Researcher: The target is the hydrogenase maturation factor HypA from unclassified Lachnospiraceae: MARQDKKGNSMHEMSYMVRMVNLAQKTVEKELAKEPALSFRVQKIVVQVGEMTGVIPMYLHRYYPEAIKGTHLEGSELETEDLPAMVQCLDCGTEYHPGVENDYSCPKCKSIQGKVTQGRDVLLKEVVLEDL

The starting design is a 92-residue minibinder: NPPIRVTVERLPDGRRIIRLENARIFRYGGEPDIPFSLDDIYDNPLGGILEDVPENSEERREIARGILRLYERLGEPIPEDYRRENERIIAQ

How do they meet?

Modeller: All structures and outcomes here are computed predictions, not measurements. Binder strands 2 and 3 pair with the target's backbone between Arg120 and Asp131. Binder helix 1 lies against the target helix carrying Met14, Val18, Arg19 and Lys26.

Researcher: What does Asp52 to Asn do? This binder loop residue forms a salt bridge with target Arg19.

Modeller: Predicted affinity is about the same, so the starting design remains the template, the best design so far and the basis for the next variant. Asn52 only grazes Arg19, suggesting that this particular salt bridge adds little.

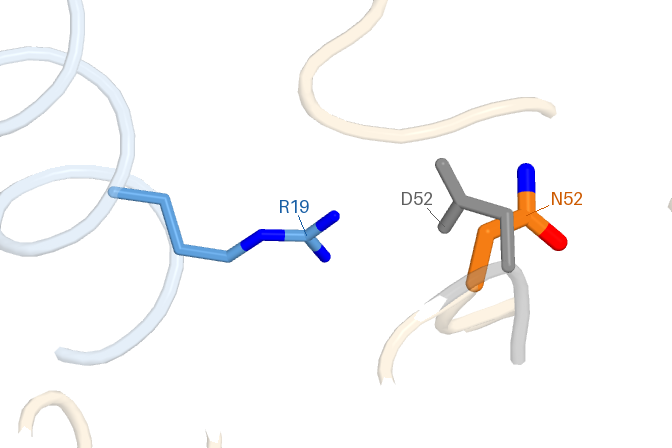
Asp52 to Asn beside target Arg19, with the old side chain gray, the new one orange and the target blue. Here and below, any dashes link polar atoms that lie close in one sampled model; a bond that most other predictions lack is treated as absent in the text.

Researcher: What about Tyr28 to Leu in strand 3, with Glu59 to Arg in helix 1? The tyrosine touches target Met52, Thr53 and Arg120, while the glutamate has no steady partner.

Modeller: Predicted affinity falls, and the template stays. The binder shifts, and Leu28 keeps Thr53 and the backbone bonds to Arg120 but loses the other packing. This variant cannot show which substitution is responsible.

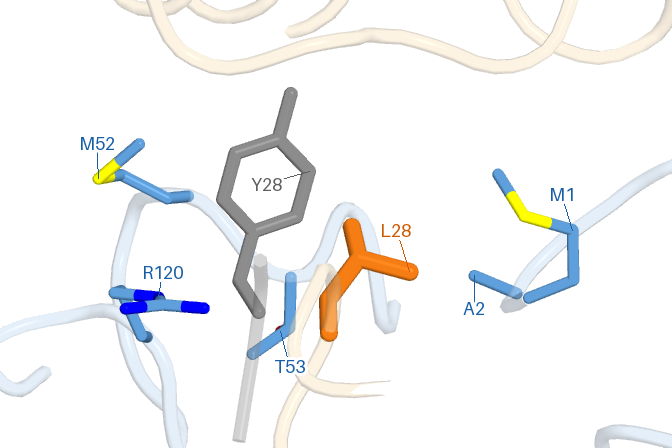
Tyr28 to Leu, with target Met52, Thr53 and Arg120.

Researcher: And Glu51 to Asp in a loop, with Gly66 to Thr in helix 1? Glu51 makes no lasting contact, and Gly66 just brushes target Val18.

Modeller: Predicted affinity rises, and this variant becomes the template. Asp51 forms a salt bridge with target Arg19, and Thr66 rests against Val18. The shorter acid may place its charge better, and threonine may fill a gap, but their contributions cannot be separated.

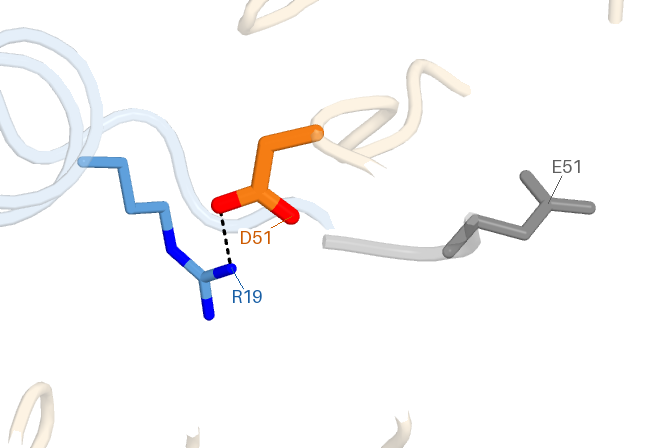
Glu51 to Asp near target Arg19, with the old binder laid onto the new pose.

Researcher: Binder Glu59 now hydrogen-bonds to target Asn22 and pairs with target Lys26. What follows from Glu59 to Met?

Modeller: Predicted affinity is lower, so Glu59 stays. Methionine scarcely reaches Lys26, and the likely cost is losing both polar interactions.

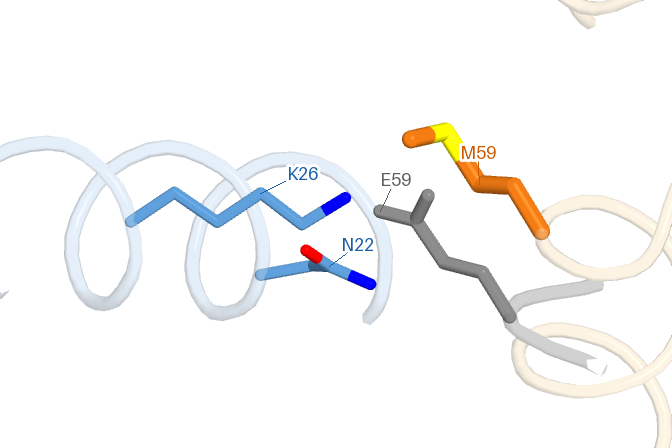
Glu59 to Met, with target Asn22 and Lys26.

Researcher: Suppose helix 1 takes Ile63 to Arg and Tyr71 to Asp. Ile63 lies against target Val18, Arg19 and Asn22, and Tyr71 against target Met14.

Modeller: Predicted affinity falls, and neither is kept. The pose changes, leaving both new residues without steady contacts. Charged groups probably suit this partly hydrophobic face poorly, though either could be responsible.

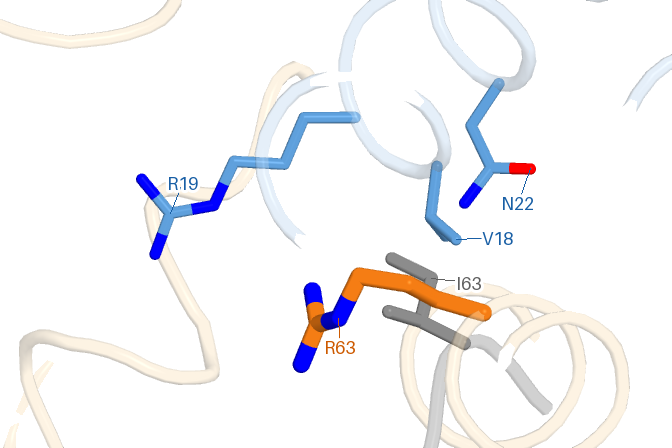
Ile63 to Arg, with target Val18, Arg19 and Asn22.

Researcher: What about Tyr28 to Leu alone? In this template the tyrosine touches target Met52, and its backbone bonds to target Arg120.

Modeller: Predicted affinity holds about level, and the template stays. Leucine preserves those contacts, so the ring seems dispensable. That points to Glu59 to Arg as the earlier liability, although the template was different then.

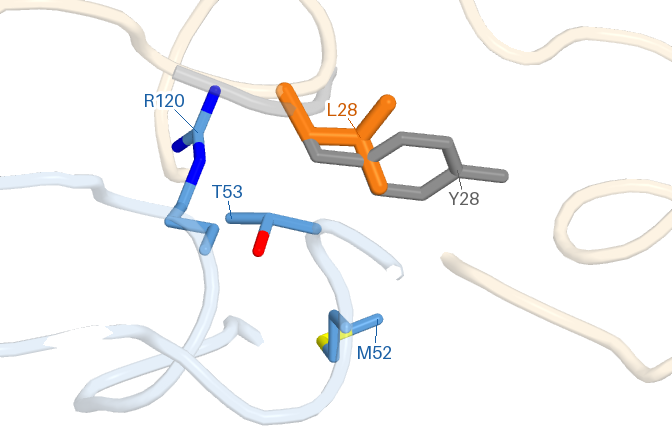
Tyr28 to Leu, shown with target Met52, Thr53 and Arg120.

Researcher: How about Arg16 to Glu and Leu20 to Lys, both in strand 2? Arg16 forms salt bridges with target Glu35 and Asp131, Leu20 touches target Leu124 and Glu126, and both pair with the target's backbone.

Modeller: Predicted affinity falls sharply, and the pair is dropped. The binder moves, and neither position keeps a steady contact. An acid facing acids and a charge replacing hydrophobic packing could each disrupt the strand pairing.

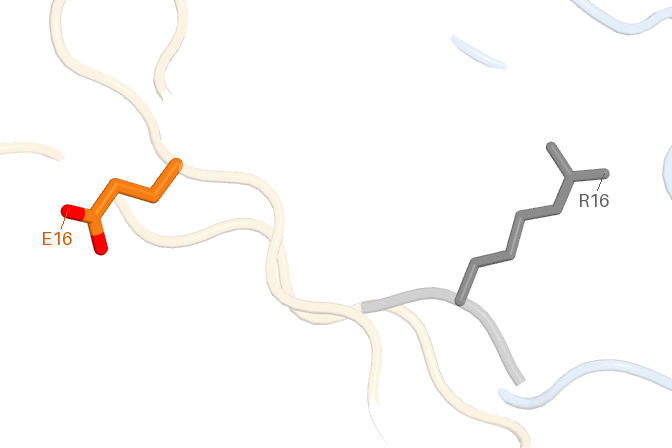
Arg16 to Glu, with the old binder laid onto the new pose.

Researcher: And Asp81 to Asn in helix 2, where the aspartate has no regular target partner?

Modeller: Predicted affinity is essentially unchanged, so Asp81 remains. Asparagine finds no partner either, which probably explains the indifference.

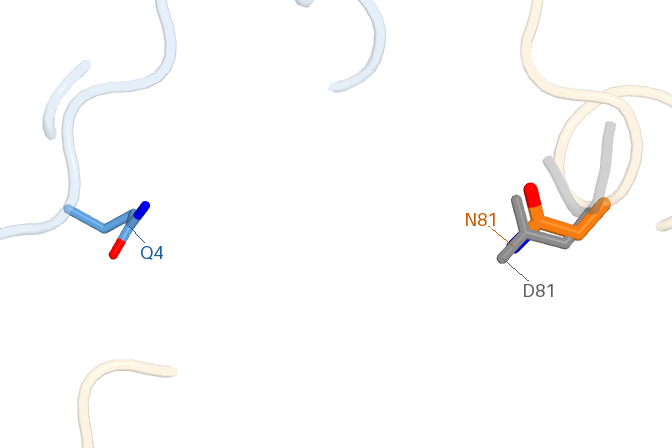
Asp81 to Asn, with target Gln4.

Researcher: What does Arg27 to Met do in strand 3? The arginine pairs with target Asp121 but also lies against the positive target Arg120.

Modeller: There is no clear change in predicted affinity, and the template stands. Met27 still touches Arg120 but loses Asp121. Removing an attraction and a repulsion together may roughly cancel out.

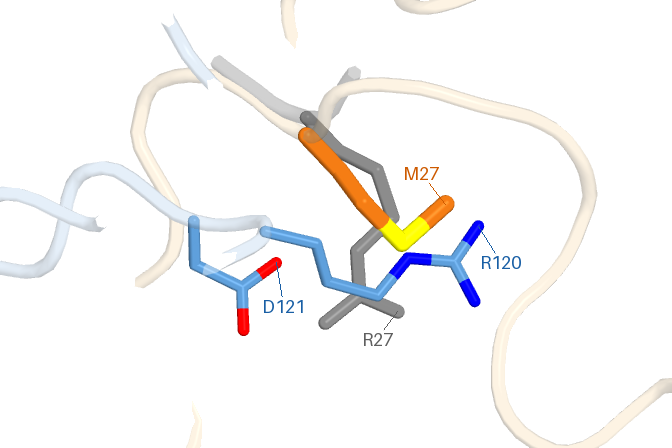
Arg27 to Met, with target Arg120 and Asp121.

Researcher: What about Tyr71 to Glu, replacing the helix 1 ring that rests on target Met14?

Modeller: Predicted affinity is far lower, so Tyr71 stays. Glutamate makes only glancing contact with Met14. Methionine probably needs a hydrophobic neighbour here, which also fits the earlier variant containing Asp71.

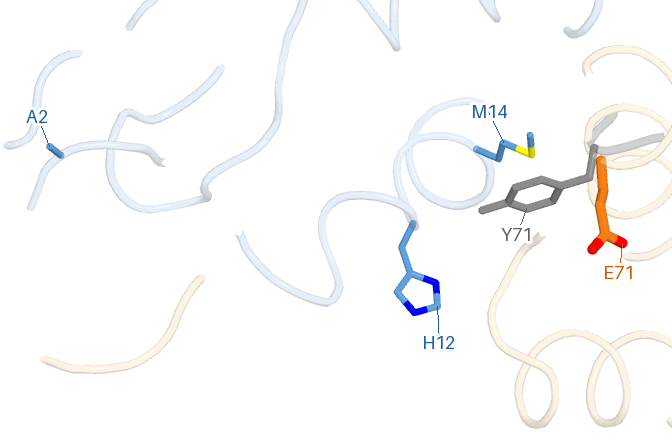
Tyr71 to Glu, with target Ala2, His12 and Met14.

Researcher: And Arg27 to Asp with Glu76 to Trp? Arg27 contacts target Arg120 and Asp121, while Glu76, in a binder loop, pairs with target Arg62 and touches target Tyr63.

Modeller: Predicted affinity falls steeply, and neither carries forward. In the shifted pose, Asp27 has no steady contact, and Trp76 lies against Arg62 and Tyr63 without the salt bridge. That loss may matter, as may repulsion between Asp27 and Asp121, which neutral Met27 would avoid.

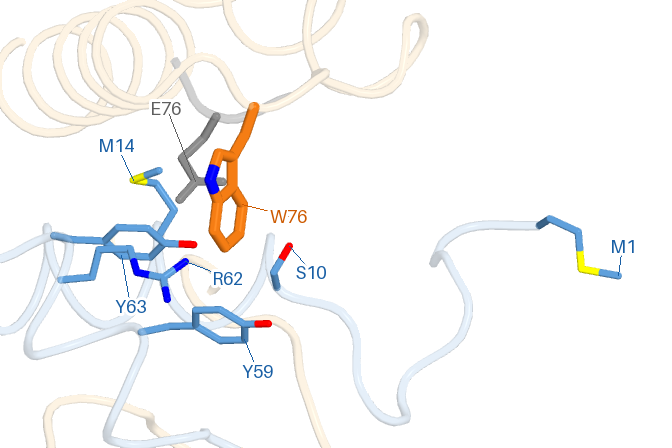
Glu76 to Trp, with target residues including Arg62 and Tyr63.

Researcher: How does Phe26 to Ile fare in strand 3? The phenylalanine touches target Met11, Tyr16, Thr53 and Val122.

Modeller: Predicted affinity stays about the same, as does the template. Isoleucine retains all but Met11, along with the backbone bond to Val122, so a smaller hydrophobic side chain appears sufficient.

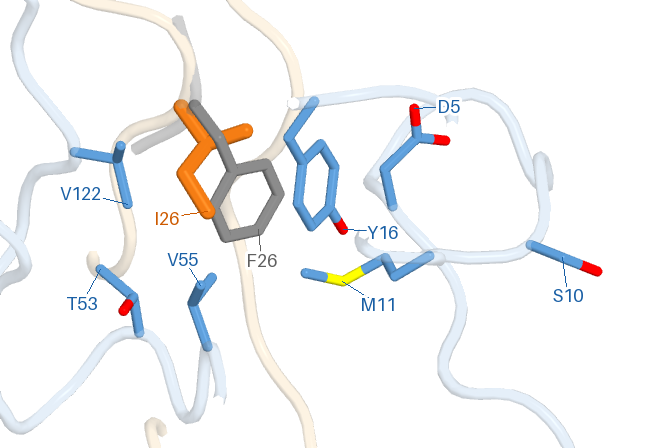
Phe26 to Ile, with target Met11, Tyr16, Thr53 and Val122.

Researcher: Consider Tyr42 to Ile in a loop, with Tyr82 to Lys in helix 2. Tyr42 touches target Met52 and Tyr104, and Tyr82 touches target His12.

Modeller: Predicted affinity is much lower, and both tyrosines stay. The binder repositions, with Ile42 keeping only Tyr104 and Lys82 making no stable contact. Lost aromatic packing at either site could be the cause.

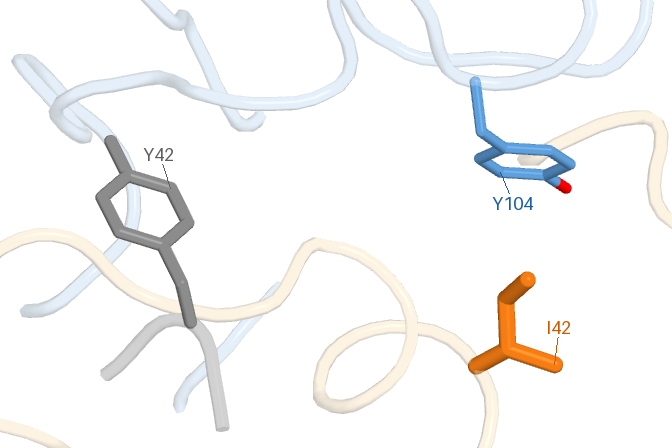
Tyr42 to Ile near target Tyr104, with the old binder laid onto the new pose.

Researcher: What about Ile25 to Ala in strand 3, with Phe36 to Ile in a loop? Ile25 sits among target Tyr16, Arg19, Met20 and Leu23, and Phe36 touches target Arg120.

Modeller: Predicted affinity falls a long way, so the template is retained. Ala25 keeps its backbone bond to target Val122 but no longer reaches Tyr16 or Leu23, and Ile36 loses Arg120. An underfilled hydrophobic pocket is plausible, though neither substitution is isolated.

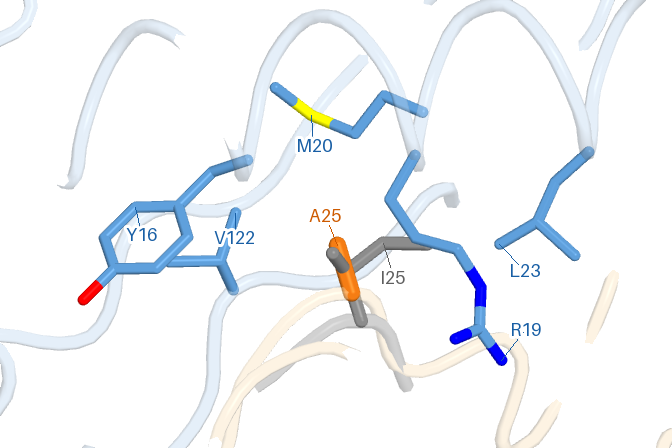
Ile25 to Ala, with target Tyr16, Arg19, Met20, Leu23 and Val122.

Researcher: And Ala23 to Val? This binder loop residue touches target Leu124 and bonds to its backbone.

Modeller: Predicted affinity is far lower, and Ala23 remains. Valine keeps the backbone bond but leans on target Leu23 instead, while binder Ile4 loses its contact with that leucine. The branched side chain may crowd a tight junction, though the contacts hardly explain so large a fall.

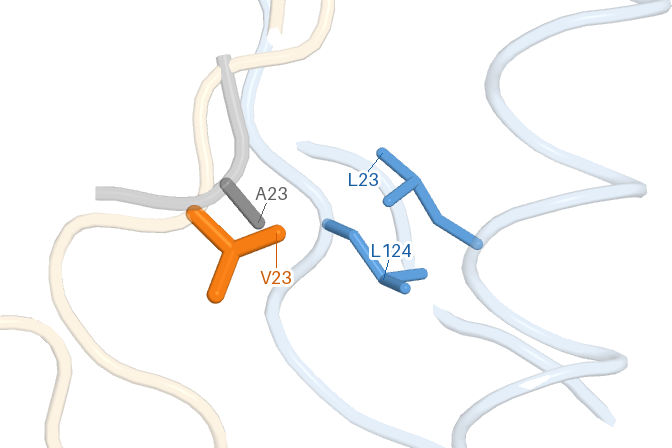
Ala23 to Val, with target Leu23 and Leu124.

Researcher: What happens with Arg10 to Val in strand 1 and Ile63 to Trp in helix 1? Arg10 skims target Glu35, and Ile63 meets target Val18, Arg19 and Asn22.

Modeller: Predicted affinity falls sharply, and both are discarded. Val10 has no steady partner and Trp63 keeps the same neighbours, but binder Gly14 and Arg16 lose their bonds to target Asp131. The bulky ring may strain the fit, or Val10 may unsettle the strands.

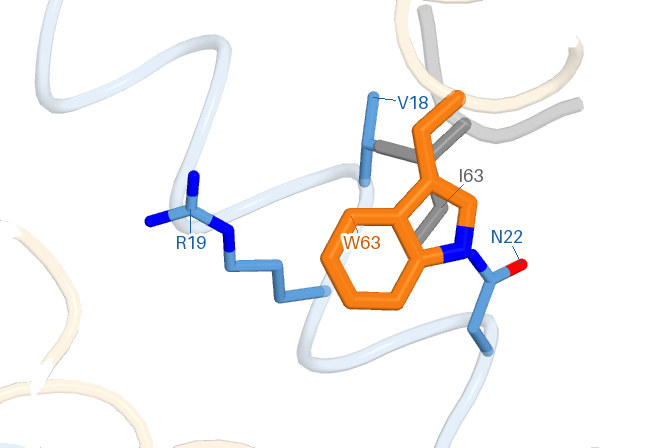
Ile63 to Trp, with target Val18, Arg19 and Asn22.

Researcher: And Arg60 to Glu in helix 1? The arginine sits near target Arg19.

Modeller: Predicted affinity is higher, and this variant becomes the template. Glu60 forms a salt bridge with target Arg3. Reversing the charge probably relieves repulsion from Arg19 while attracting the target's N-terminal segment.

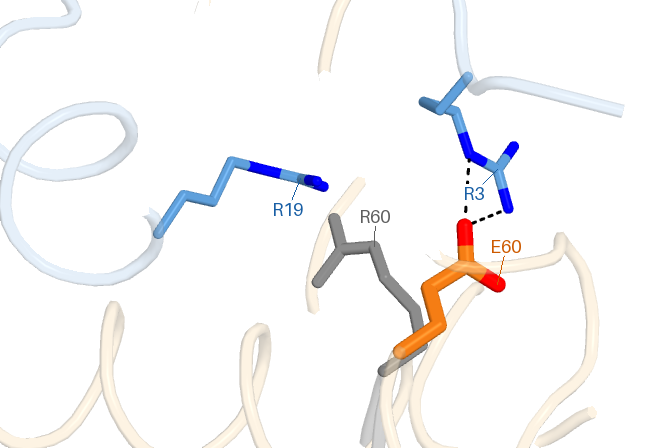
Arg60 to Glu, with target Arg3 and Arg19.

Researcher: Which design is best overall?

Modeller: The one carrying Glu51 to Asp, Arg60 to Glu and Gly66 to Thr. Its predicted affinity is far higher than the starting design's, and its interface is modelled with confidence. Its sequence is: NPPIRVTVERLPDGRRIIRLENARIFRYGGEPDIPFSLDDIYDNPLGGILDDVPENSEEEREIARTILRLYERLGEPIPEDYRRENERIIAQ

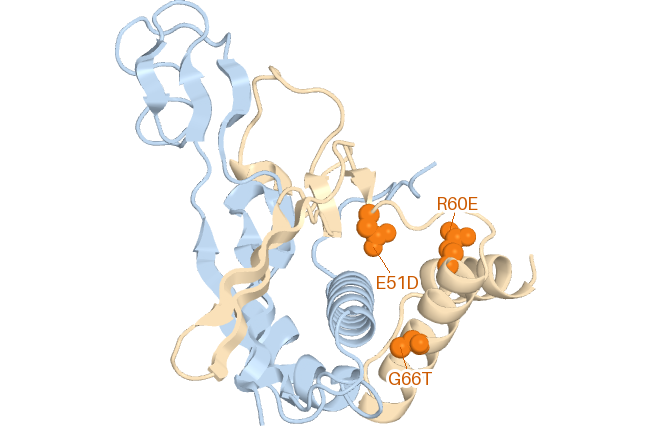
The final complex, with the target pale blue, the binder pale orange and the side chains that differ from the start as orange spheres.

Researcher: What does this target want from a binder?

Modeller: The predictions favor backbone pairing along target Arg120 to Asp131, supported by binder Arg16 facing the target's acids, a small Ala23, and hydrophobic side chains at binder positions 20, 25, 26 and 28. Positions 26 and 28 each tolerate losing the ring. Against target Met14 and Val18, they favor binder Tyr71 and the moderately sized Ile63 and Thr66. Near target Arg19, Lys26 and Arg3, they favor acids at binder positions 51, 59 and 60, whereas the charge at 52 matters little. The evidence for positions 16, 20, 25, 51, 63 and 66 comes from paired substitutions and is less certain.

The predictions argue against putting charges on hydrophobic contacts, especially at binder position 71, and against placing acids opposite target acids, removing the acid at 59 or adding bulk at 23.